How does an antibody grip a surface that mixes charged helices with loops and chain ends? On the BRCT domain of DNA ligase from Prochlorococcus marinus, acidic and basic side chains lie among leucines and exposed backbone, and any polar group buried by a binder needs a partner to replace the water it loses.

Target: QEKLQFSGKTFVITGTMPSLSRANLEELIEREGGKVNSSVSSKTNYLVAGEKPGNKLKKAKELGIKVINEQELMTLISN

Starting antibody Fv: VH: QVQLVQSGAEVKKPGASVKVSCKAFGYDFTWYVIHWVRQAPGQGLEWVGWIRIELDSTRYAQKFQGRVTMTRDTSISTAYMELSRLRSDDTAVYYCARAMMDGGRKNISWGQGTMVTVSS VL: DIQMTQSPSSVSASVGDRVTIACQASQYIYYTLNWYQQRPGKAPQLLIYKLDRLASGVPSRFSGSGSGTDFTLTINSLQPEDFATYYCQQLLPNPHTFGGGTKLEIK

In silico complex, binder last:
């Protein structure tokens, strides 16, 4: 028996995505058991980064947090 | 083994409300999302919304916004869907469903369905 | 809302035939497409998810394909148990829209 694929995983979204709104991405992540936070911390599992991601990208890289784009997130999602 | 058991058939008058239950067995109820899907007689499937049990958070199709409420009671592992201000075109079988992974492949467990008939 | 147009609405075929069923989304939906099989009086069952992945327990004669907006379910060498109604569904956000269904009948 397996939990939802993002159970226990936290995400931060930053920048502008090519096709999906922030609200859409939040729903997709939440539907798969994940949690979306407003800021990056050492507990963050993924940063979903679009265009002009700002300081959140720099902080994620400093903390060794996995950075993915919209397409990579969509590839990970198990519907 | 995962199983979803729904409440029995309901007959309602226009303007009334109905509350359908979906009791979960065989898994940790709090870790999952329950979807609700309906099907009018002889028609296709229509997604109503979902509830994330852990957070008591919901998303509803815009068509049902303001008329549907999805809730849960974790002490008895039961999800609920309540639809208010019923009209004849709400007549349908209502299903609850939960996605799961089995050996690295996805599956979906469905309740048996609850027929709701709205007639004057 | 994303419209899912499914065709044909019905098809007659014989055991052993190869059947294709089409589904078209009104906008790009990535890989977020499921196919379901539903027998009369029963709940739907997941057949294909994430465009082309077989759900648990689904035989390999079923396959999914497509891109972006145009999707196909293929059933090779039809078996008697395959006569049912098939639905596509997009799962790009809310609402999670279904196609109108394709009824597959024995010829």
């Amino acid at each position: 028996q397996e939990k939802l694929q993002f159970s226990g995983k936290t995400f931060v979204i930053t920048g502008t995505m090519p096709s999906l709104s922030r609200a859409n991405l939040e729903e997709l992540i939440e539907r798969e058991g994940g949690k979306v936070n407003s800021s990056v911390s050492s507990k963050t599992n993924y940063l979903v980064a679009g265009e002009k991601p700002g300081n959140k990208l720099k902080k994620a890289k400093e903390l060794g947090i996995k950075v993915i784009n919209e397409q990579e997130l969509m590839t990970l999602i198990s519907n | 083994q995962v199983q979803l058991v729904q409440s029995g058939a309901e007959v309602k008058k226009p303007g009334a409300s109905v509350k359908v239950s979906c009791k979960a067995f065989g898994y940790d109820f709090t870790w999952y999302v329950i979807h609700w899907v309906r099907q009018a007689p002889g028609q296709g499937l229509e997604w109503v919304g979902w509830i994330r049990i852990e957070l008591d958070s919901t998303r509803y199709a815009q068509k049902f916004q303001g008329r549907v409420t999805m809730t849960r009671d974790t002490s008895i592992s039961t999800a609920y869907m309540e639809l208010s201000r019923l009209r004849s075109d709400d007549t349908a079988v209502y299903y609850c469903a939960r996605a799961m992974m089995d050996g690295g492949r996805k599956n979906i467990s469905w309740g048996q369905g609850t027929m709701v008939t709205v007639s004057s | 809302d994303i419209q899912m147009t499914q065709s044909p609405s019905s098809v007659s075929a014989s055991v052993g035939d190869r059947v294709t069923i089409a589904c078209q989304a009104s906008q790009y939906i990535y890989y977020t497409l499921n196919w379901y099989q539903q027998r009369p009086g029963k709940a739907p069952q997941l057949l294909i998810y994430k465009l082309d992945r077989l759900a648990s327990g689904v035989p390999s004669r079923f396959s999914g394909s497509g891109s972006g907006t145009d999707f196909t379910l293929t059933i090779n060498s039809l078996q008697p148990e395959d006569f049912a109604t098939y639905y596509c569904q997009q799962l790009l956000p809310n609402p999670h829209t279904f196609g109108g269904g394709t009824k597959l009948e024995i010829k």

All structures and binding effects here are computed, and none has been checked by experiment. Numbering is sequential along each chain. Binder residues carry the prefix VH or VL, and unprefixed residues belong to the target. Each design is made from the best so far, the incumbent, and compared with it.

What follows from VL T32→Y, VL L91→Q, VL L92→Y and VL H96→T? The design is expected to be a much weaker binder, and the start remains the incumbent. There, VL H96 hydrogen-bonds to target E27 and R31, the VL L91 backbone bonds to R31, and VL T32 and VL L92 rest against N79 and L20, respectively. The variant cannot be placed reliably, but threonine may fall short of histidine's partners, and the tyrosines may crowd the interface.

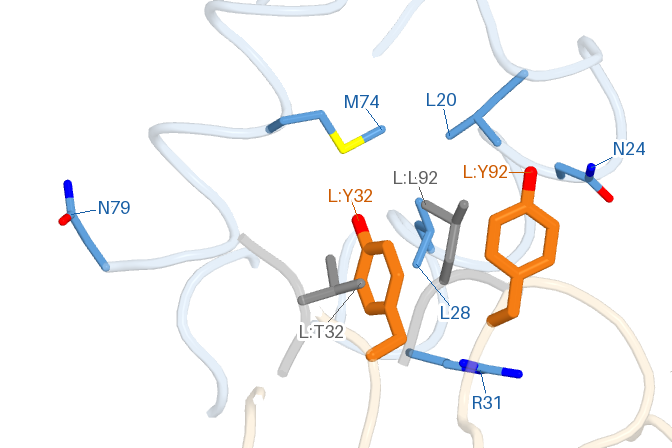
VL L92→Y and VL T32→Y near L20 and N79, with old side chains gray, new ones orange and target residues blue. Dashes in these pictures mark polar contacts in a single prediction; a bond that most other predictions lack is treated as absent in the text.

How do VH R52→I, VH M101→K, VL A55→G and VL P93→I fare? They come out far behind in the prediction and are dropped. VH R52 in CDR-H2 donates hydrogen bonds to the backbone of E30, G33 and G34, which an isoleucine side chain cannot do. That is a plausible cost, though no dependable complex emerges and the other mutations may contribute.

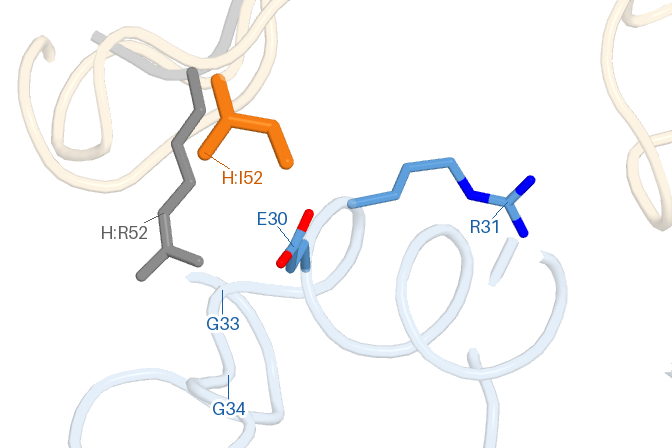
VH R52→I laid onto the incumbent's pose, beside E30, G33 and G34.

What about VL P93→I with VH M100→V? This pair is predicted to boost binding greatly and is carried forward. Proline lies against N24 and L28, whereas isoleucine only grazes N24; valine brushes Q1, where methionine has no lasting contact. These contacts hardly explain the gain. The loops may instead settle differently, since VL Y31 now meets T75, VL L92 meets M74 and VL N34 hydrogen-bonds to N79.

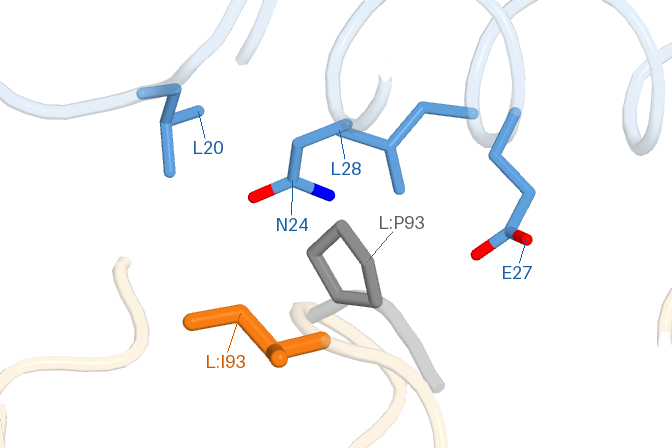
VL P93→I with target L20, N24, E27 and L28.

Where do VH W31→I, VH D102→V, VL T32→S and VL Y49→N lead? The design outperforms in silico and becomes the incumbent. Valine packs against E2, which aspartate only skims, perhaps relieving repulsion between like charges. The framework asparagine turns a glancing contact into a hydrogen bond with the S78 backbone. VH R98 gains a salt bridge to E2, and VH M101 leaves E2 to pair backbones with K3. Tryptophan's packing on K3 is lost, while VL position 32 stays peripheral.

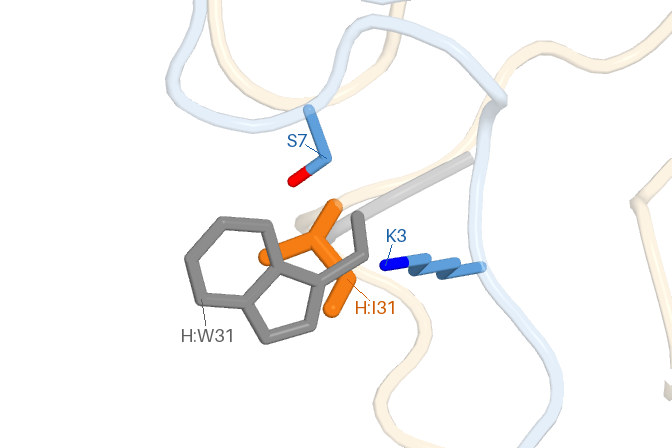
VH W31→I near target K3 and S7.

What is the effect of VH M101→T, VH K106→Y, VL Y30→F and VL N49→Y? The set is computed to be strongly unfavorable and is discarded. VH K106 forms a salt bridge with E32 and a hydrogen bond with S78, but tyrosine finds no steady partner. Phenylalanine preserves the packing of VL Y30 yet lacks the hydroxyl that bonds to S19 and E70. The backbone bonds to K3 and S78 also go, and threonine's new bond to E2 apparently cannot compensate.

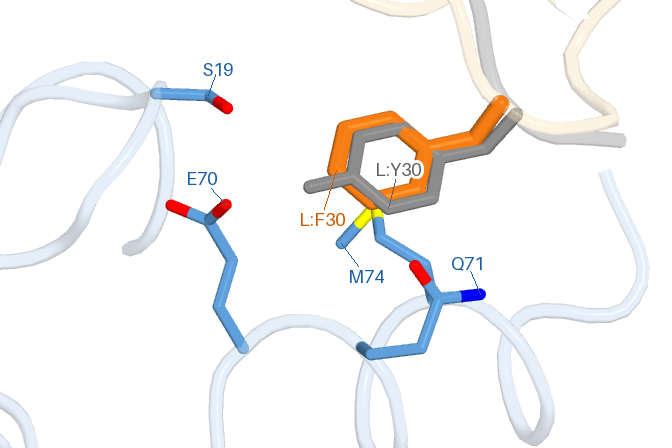
VL Y30→F among S19, E70, Q71 and M74.

And if VL Y30→F accompanies VH V33→W, VL L33→V and VL L92→F? The design underperforms badly in silico, so the incumbent stands. The hydroxyl is again missing, and large rings replace VL L92, against L20, and VH V33, at the fringe of L4, E30 and R31. Crowding is possible, but there is no trustworthy pose to show it.

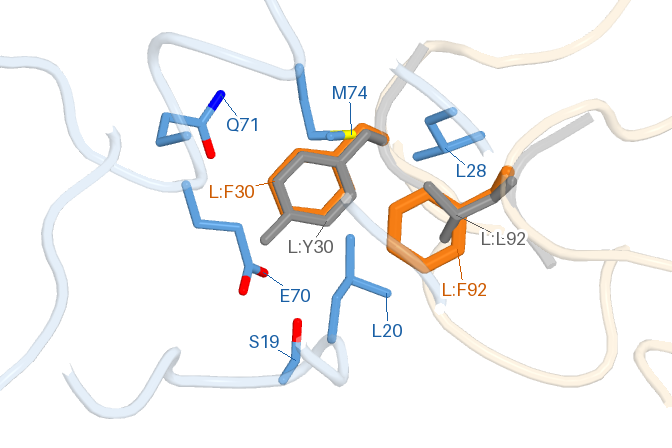
VL Y30→F and VL L92→F overlaid on the incumbent's pose, near S19, L20, E70 and M74.

How does the antibody respond to VH R52→L, VL K50→F, VL L91→E and VL I93→T? These mutations are predicted to diminish binding sharply and are not kept. Like VH R52, VL K50 bonds to target backbone, here at T75 and I77, and neither nonpolar replacement can do so. Meanwhile, polar groups replace VL L91, against R31 and N79, and VL I93, against L20. With the variant's placement uncertain, any of these could matter.

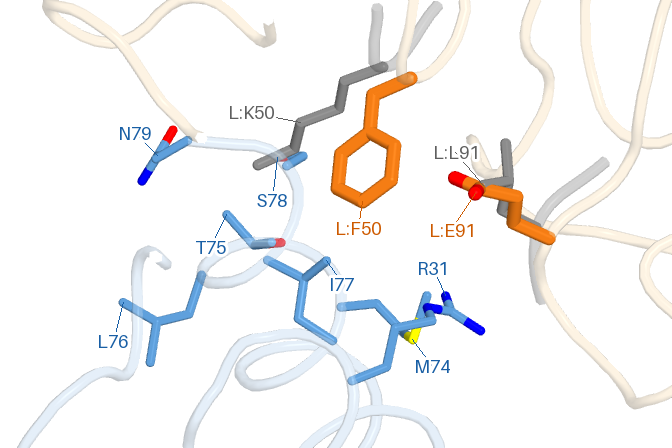
VL K50→F and VL L91→E with R31 and the stretch from M74 to N79.

What happens with VH E54→N and VH R59→M? A much weaker binder is expected, and the incumbent stays. VH E54 only brushes K35, whereas VH R59 forms salt bridges with E27 and E30. Methionine is long but uncharged, making it the likelier cause, although the mutations are not separated and the modeled complex is unreliable.

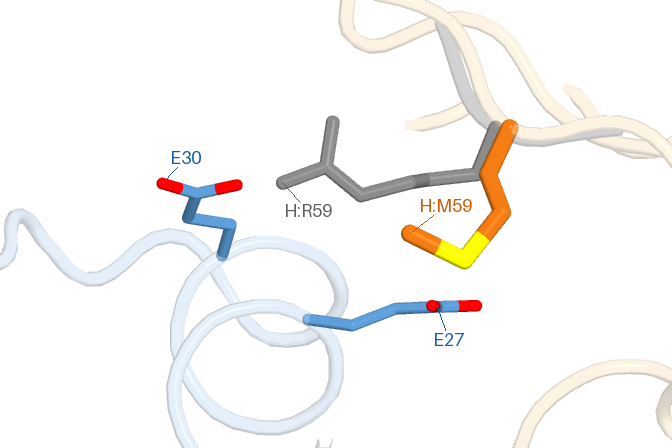
VH R59→M superimposed on the incumbent's pose, beside E27 and E30.

What do VH R98→S and VL L91→V do together? They come out far behind in the prediction and are set aside. Serine loses the salt bridge to E2. Valine retains the backbone bond to R31 but not leucine's packing on R31 and N79. VH H35 and VH W50 also lose their hold on R31, suggesting that its enclosure loosens, even though VH W50 gains a bond to E27.

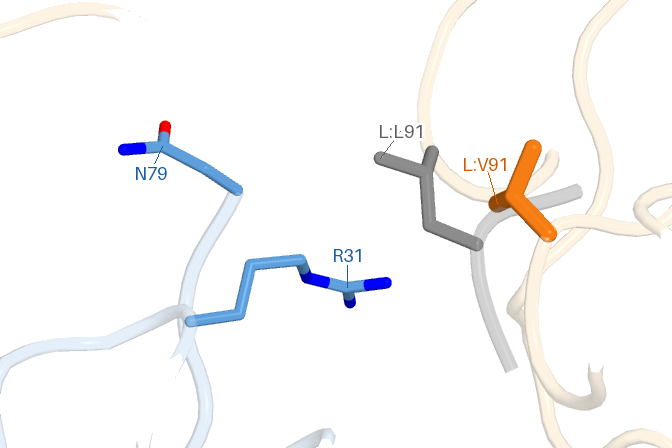
VL L91→V with target R31 and N79.

How do VH I31→E and VH N107→K compare with the incumbent? They come out ahead in the prediction, and both are kept. Asparagine has no stable target contact, but lysine reaches E2 and joins VH R98 in pairing with its charge. VH position 31 merely grazes L4 before and after, so the new salt bridge is the more likely explanation, though it is never tested alone.

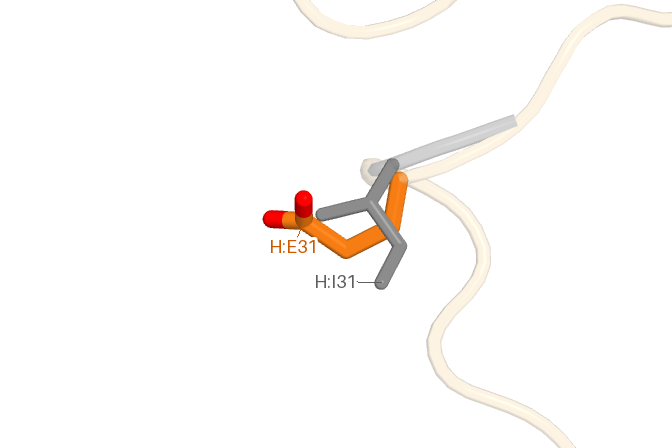
VH I31→E, with no target residue close enough to draw.

What results from VH R52→Q and VH K106→Q? The pair is computed to be highly unfavorable and is dropped. Glutamine can donate hydrogen bonds, yet it reproduces neither arginine's bonds to the E30, G33 and G34 backbone nor lysine's contacts with E32 and N79. The pose shifts, and the salt bridges from VH R59 to E27 and VH R98 to E2 break. Polarity without charge and reach seems insufficient.

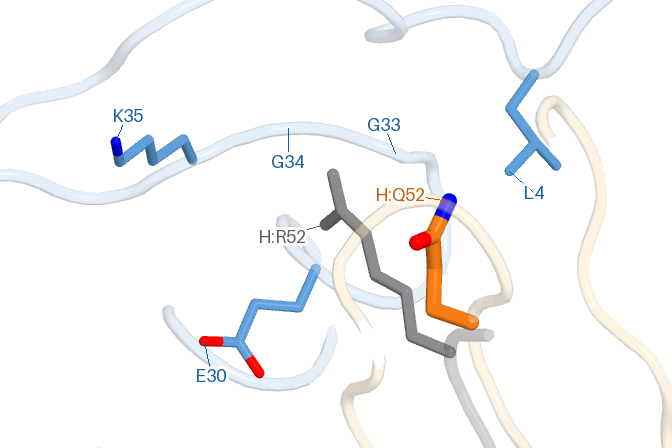
VH R52→Q near L4, E30, G33 and G34.

What of VH Y27→R with VH R98→K? The design underperforms in silico, leaving the incumbent in place. VH position 27 stays marginal, while lysine, despite its charge, fails to hold E2. VH Y32 also loses its bond to the E2 backbone and its packing on K3 and L4, although VH D28 and VH E31 gain salt bridges to K3. Arginine's longer, forked side chain may be what fits here.

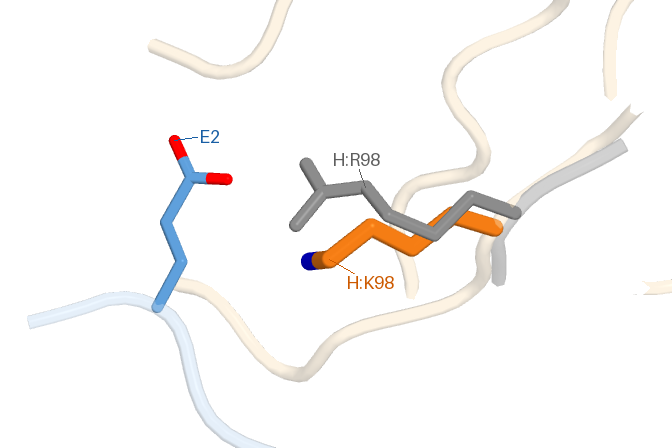
VH R98→K beside target E2.

Where do VH K106→L, VL N34→H, VL I93→H and VL N94→R leave the design? It is expected to be a far weaker binder and is not retained. Leucine still touches N79 but forfeits the E32 salt bridge. VL H93 trades packing on L20 for a bond to N24, VL H34 bonds to N79, and VL R94 turns a hydrogen bond with E27 into a salt bridge. These contacts seem not to repay the losses, which include those of VL Y31 with T75 and N79.

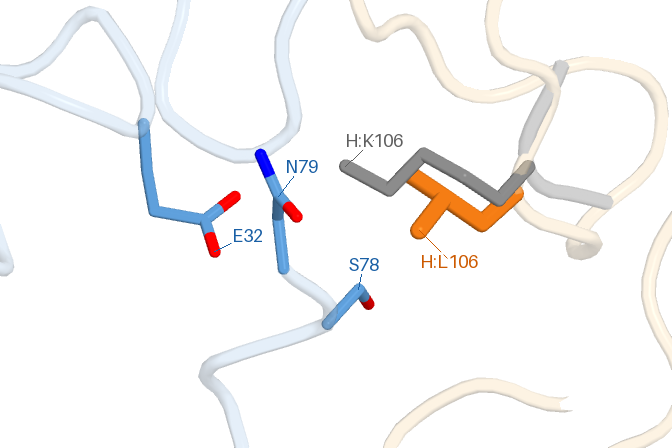
VH K106→L with E32, S78 and N79.

What if VH R98→S is paired with VL Y30→E? This is predicted to diminish binding, and the incumbent holds. Serine again lets go of E2. Glutamate only skims Q71, giving up tyrosine's bonds to S19 and E70 and its packing along E70, Q71 and M74. Repulsion from E70 may add to the cost.

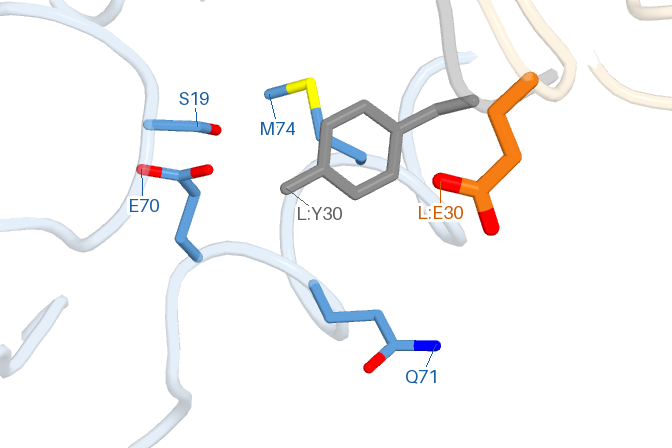
VL Y30→E near S19, E70, Q71 and M74.

How do VL K50→Q and VL N94→Y turn out? They fall far behind in the prediction, and neither is kept. In the incumbent, VL K50 bonds to the backbone of T75 and L76 at a helix end, where exposed carbonyls generally welcome positive charge, and VL N94 bonds to E27. Glutamine lacks that charge and tyrosine may be too large, but no credible pose is available to confirm either idea.

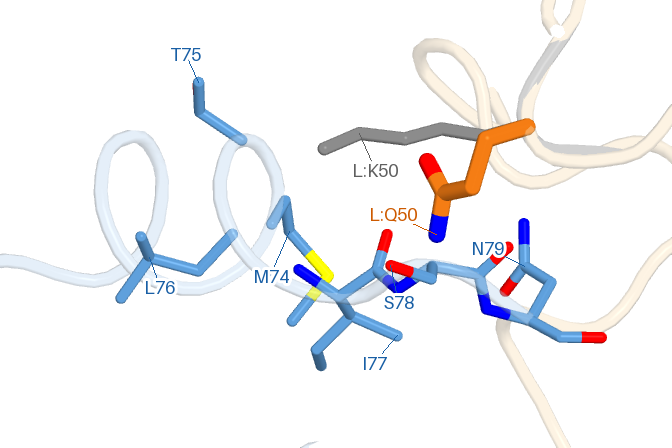
VL K50→Q placed on the incumbent's pose, beside T75, L76, I77 and S78.

What comes of VH R52→I and VH M101→K alongside VL S32→L and VL L92→F? The combination is computed to be very unfavorable, and the incumbent is unchanged. Isoleucine again cannot supply arginine's bonds to target backbone. Lysine puts a charge where methionine lies against Q5 and S78, and the VL mutations add bulk near N79 and L20. The binding geometry is unresolved, so their shares are unknown.

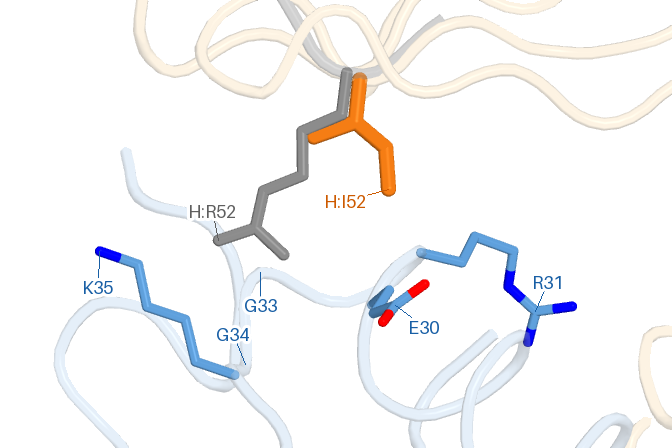
VH R52→I set onto the incumbent's pose, near E30, G33, G34 and K35.

The best design overall carries VH W31→E, VH M100→V, VH D102→V, VH N107→K, VL T32→S, VL Y49→N and VL P93→I, and it is expected to be a much stronger binder than the start.

Its sequence: VH: QVQLVQSGAEVKKPGASVKVSCKAFGYDFTEYVIHWVRQAPGQGLEWVGWIRIELDSTRYAQKFQGRVTMTRDTSISTAYMELSRLRSDDTAVYYCARAVMVGGRKKISWGQGTMVTVSS VL: DIQMTQSPSSVSASVGDRVTIACQASQYIYYSLNWYQQRPGKAPQLLINKLDRLASGVPSRFSGSGSGTDFTLTINSLQPEDFATYYCQQLLINPHTFGGGTKLEIK

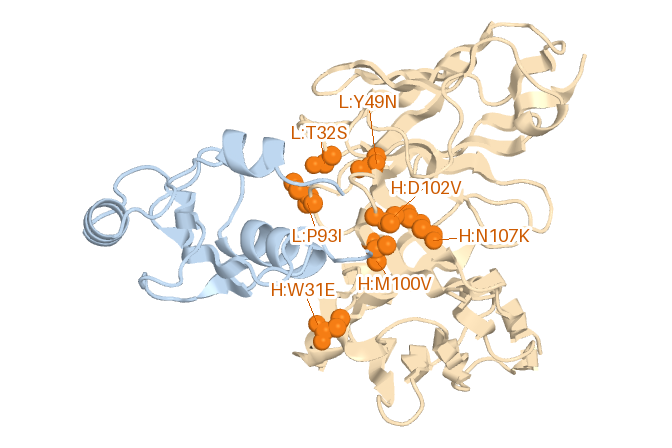
The final complex, with the target pale blue, the binder pale orange and side chains that differ from the start as orange spheres.

What, then, does this target want? The predictions favor long, positively charged side chains facing its glutamates: VH R59 at E27 and E30, VH K106 at E32, and VH R98 and VH K107 at E2, with VH V100 and VH V102 packed alongside. They also favor hydrogen-bond donors facing exposed backbone, notably VH R52, VL K50 and VL N49. VL Y30 supplies both a ring and a hydroxyl near E70, VH H35, VH W50, VL L91 and VL H96 surround R31, and aliphatic VL L92 and VL I93 cover L20.

The predictions disfavor neutralizing VH R52, VH R59, VH R98, VH K106 or VL K50, treating lysine as a substitute for VH R98, replacing the tyrosine at VL position 30, or putting an aromatic ring at VL position 92. Because every design changes several residues, these preferences are inferences, best supported where they recur, as at VH R52, VH R98, VH K106 and VL Y30.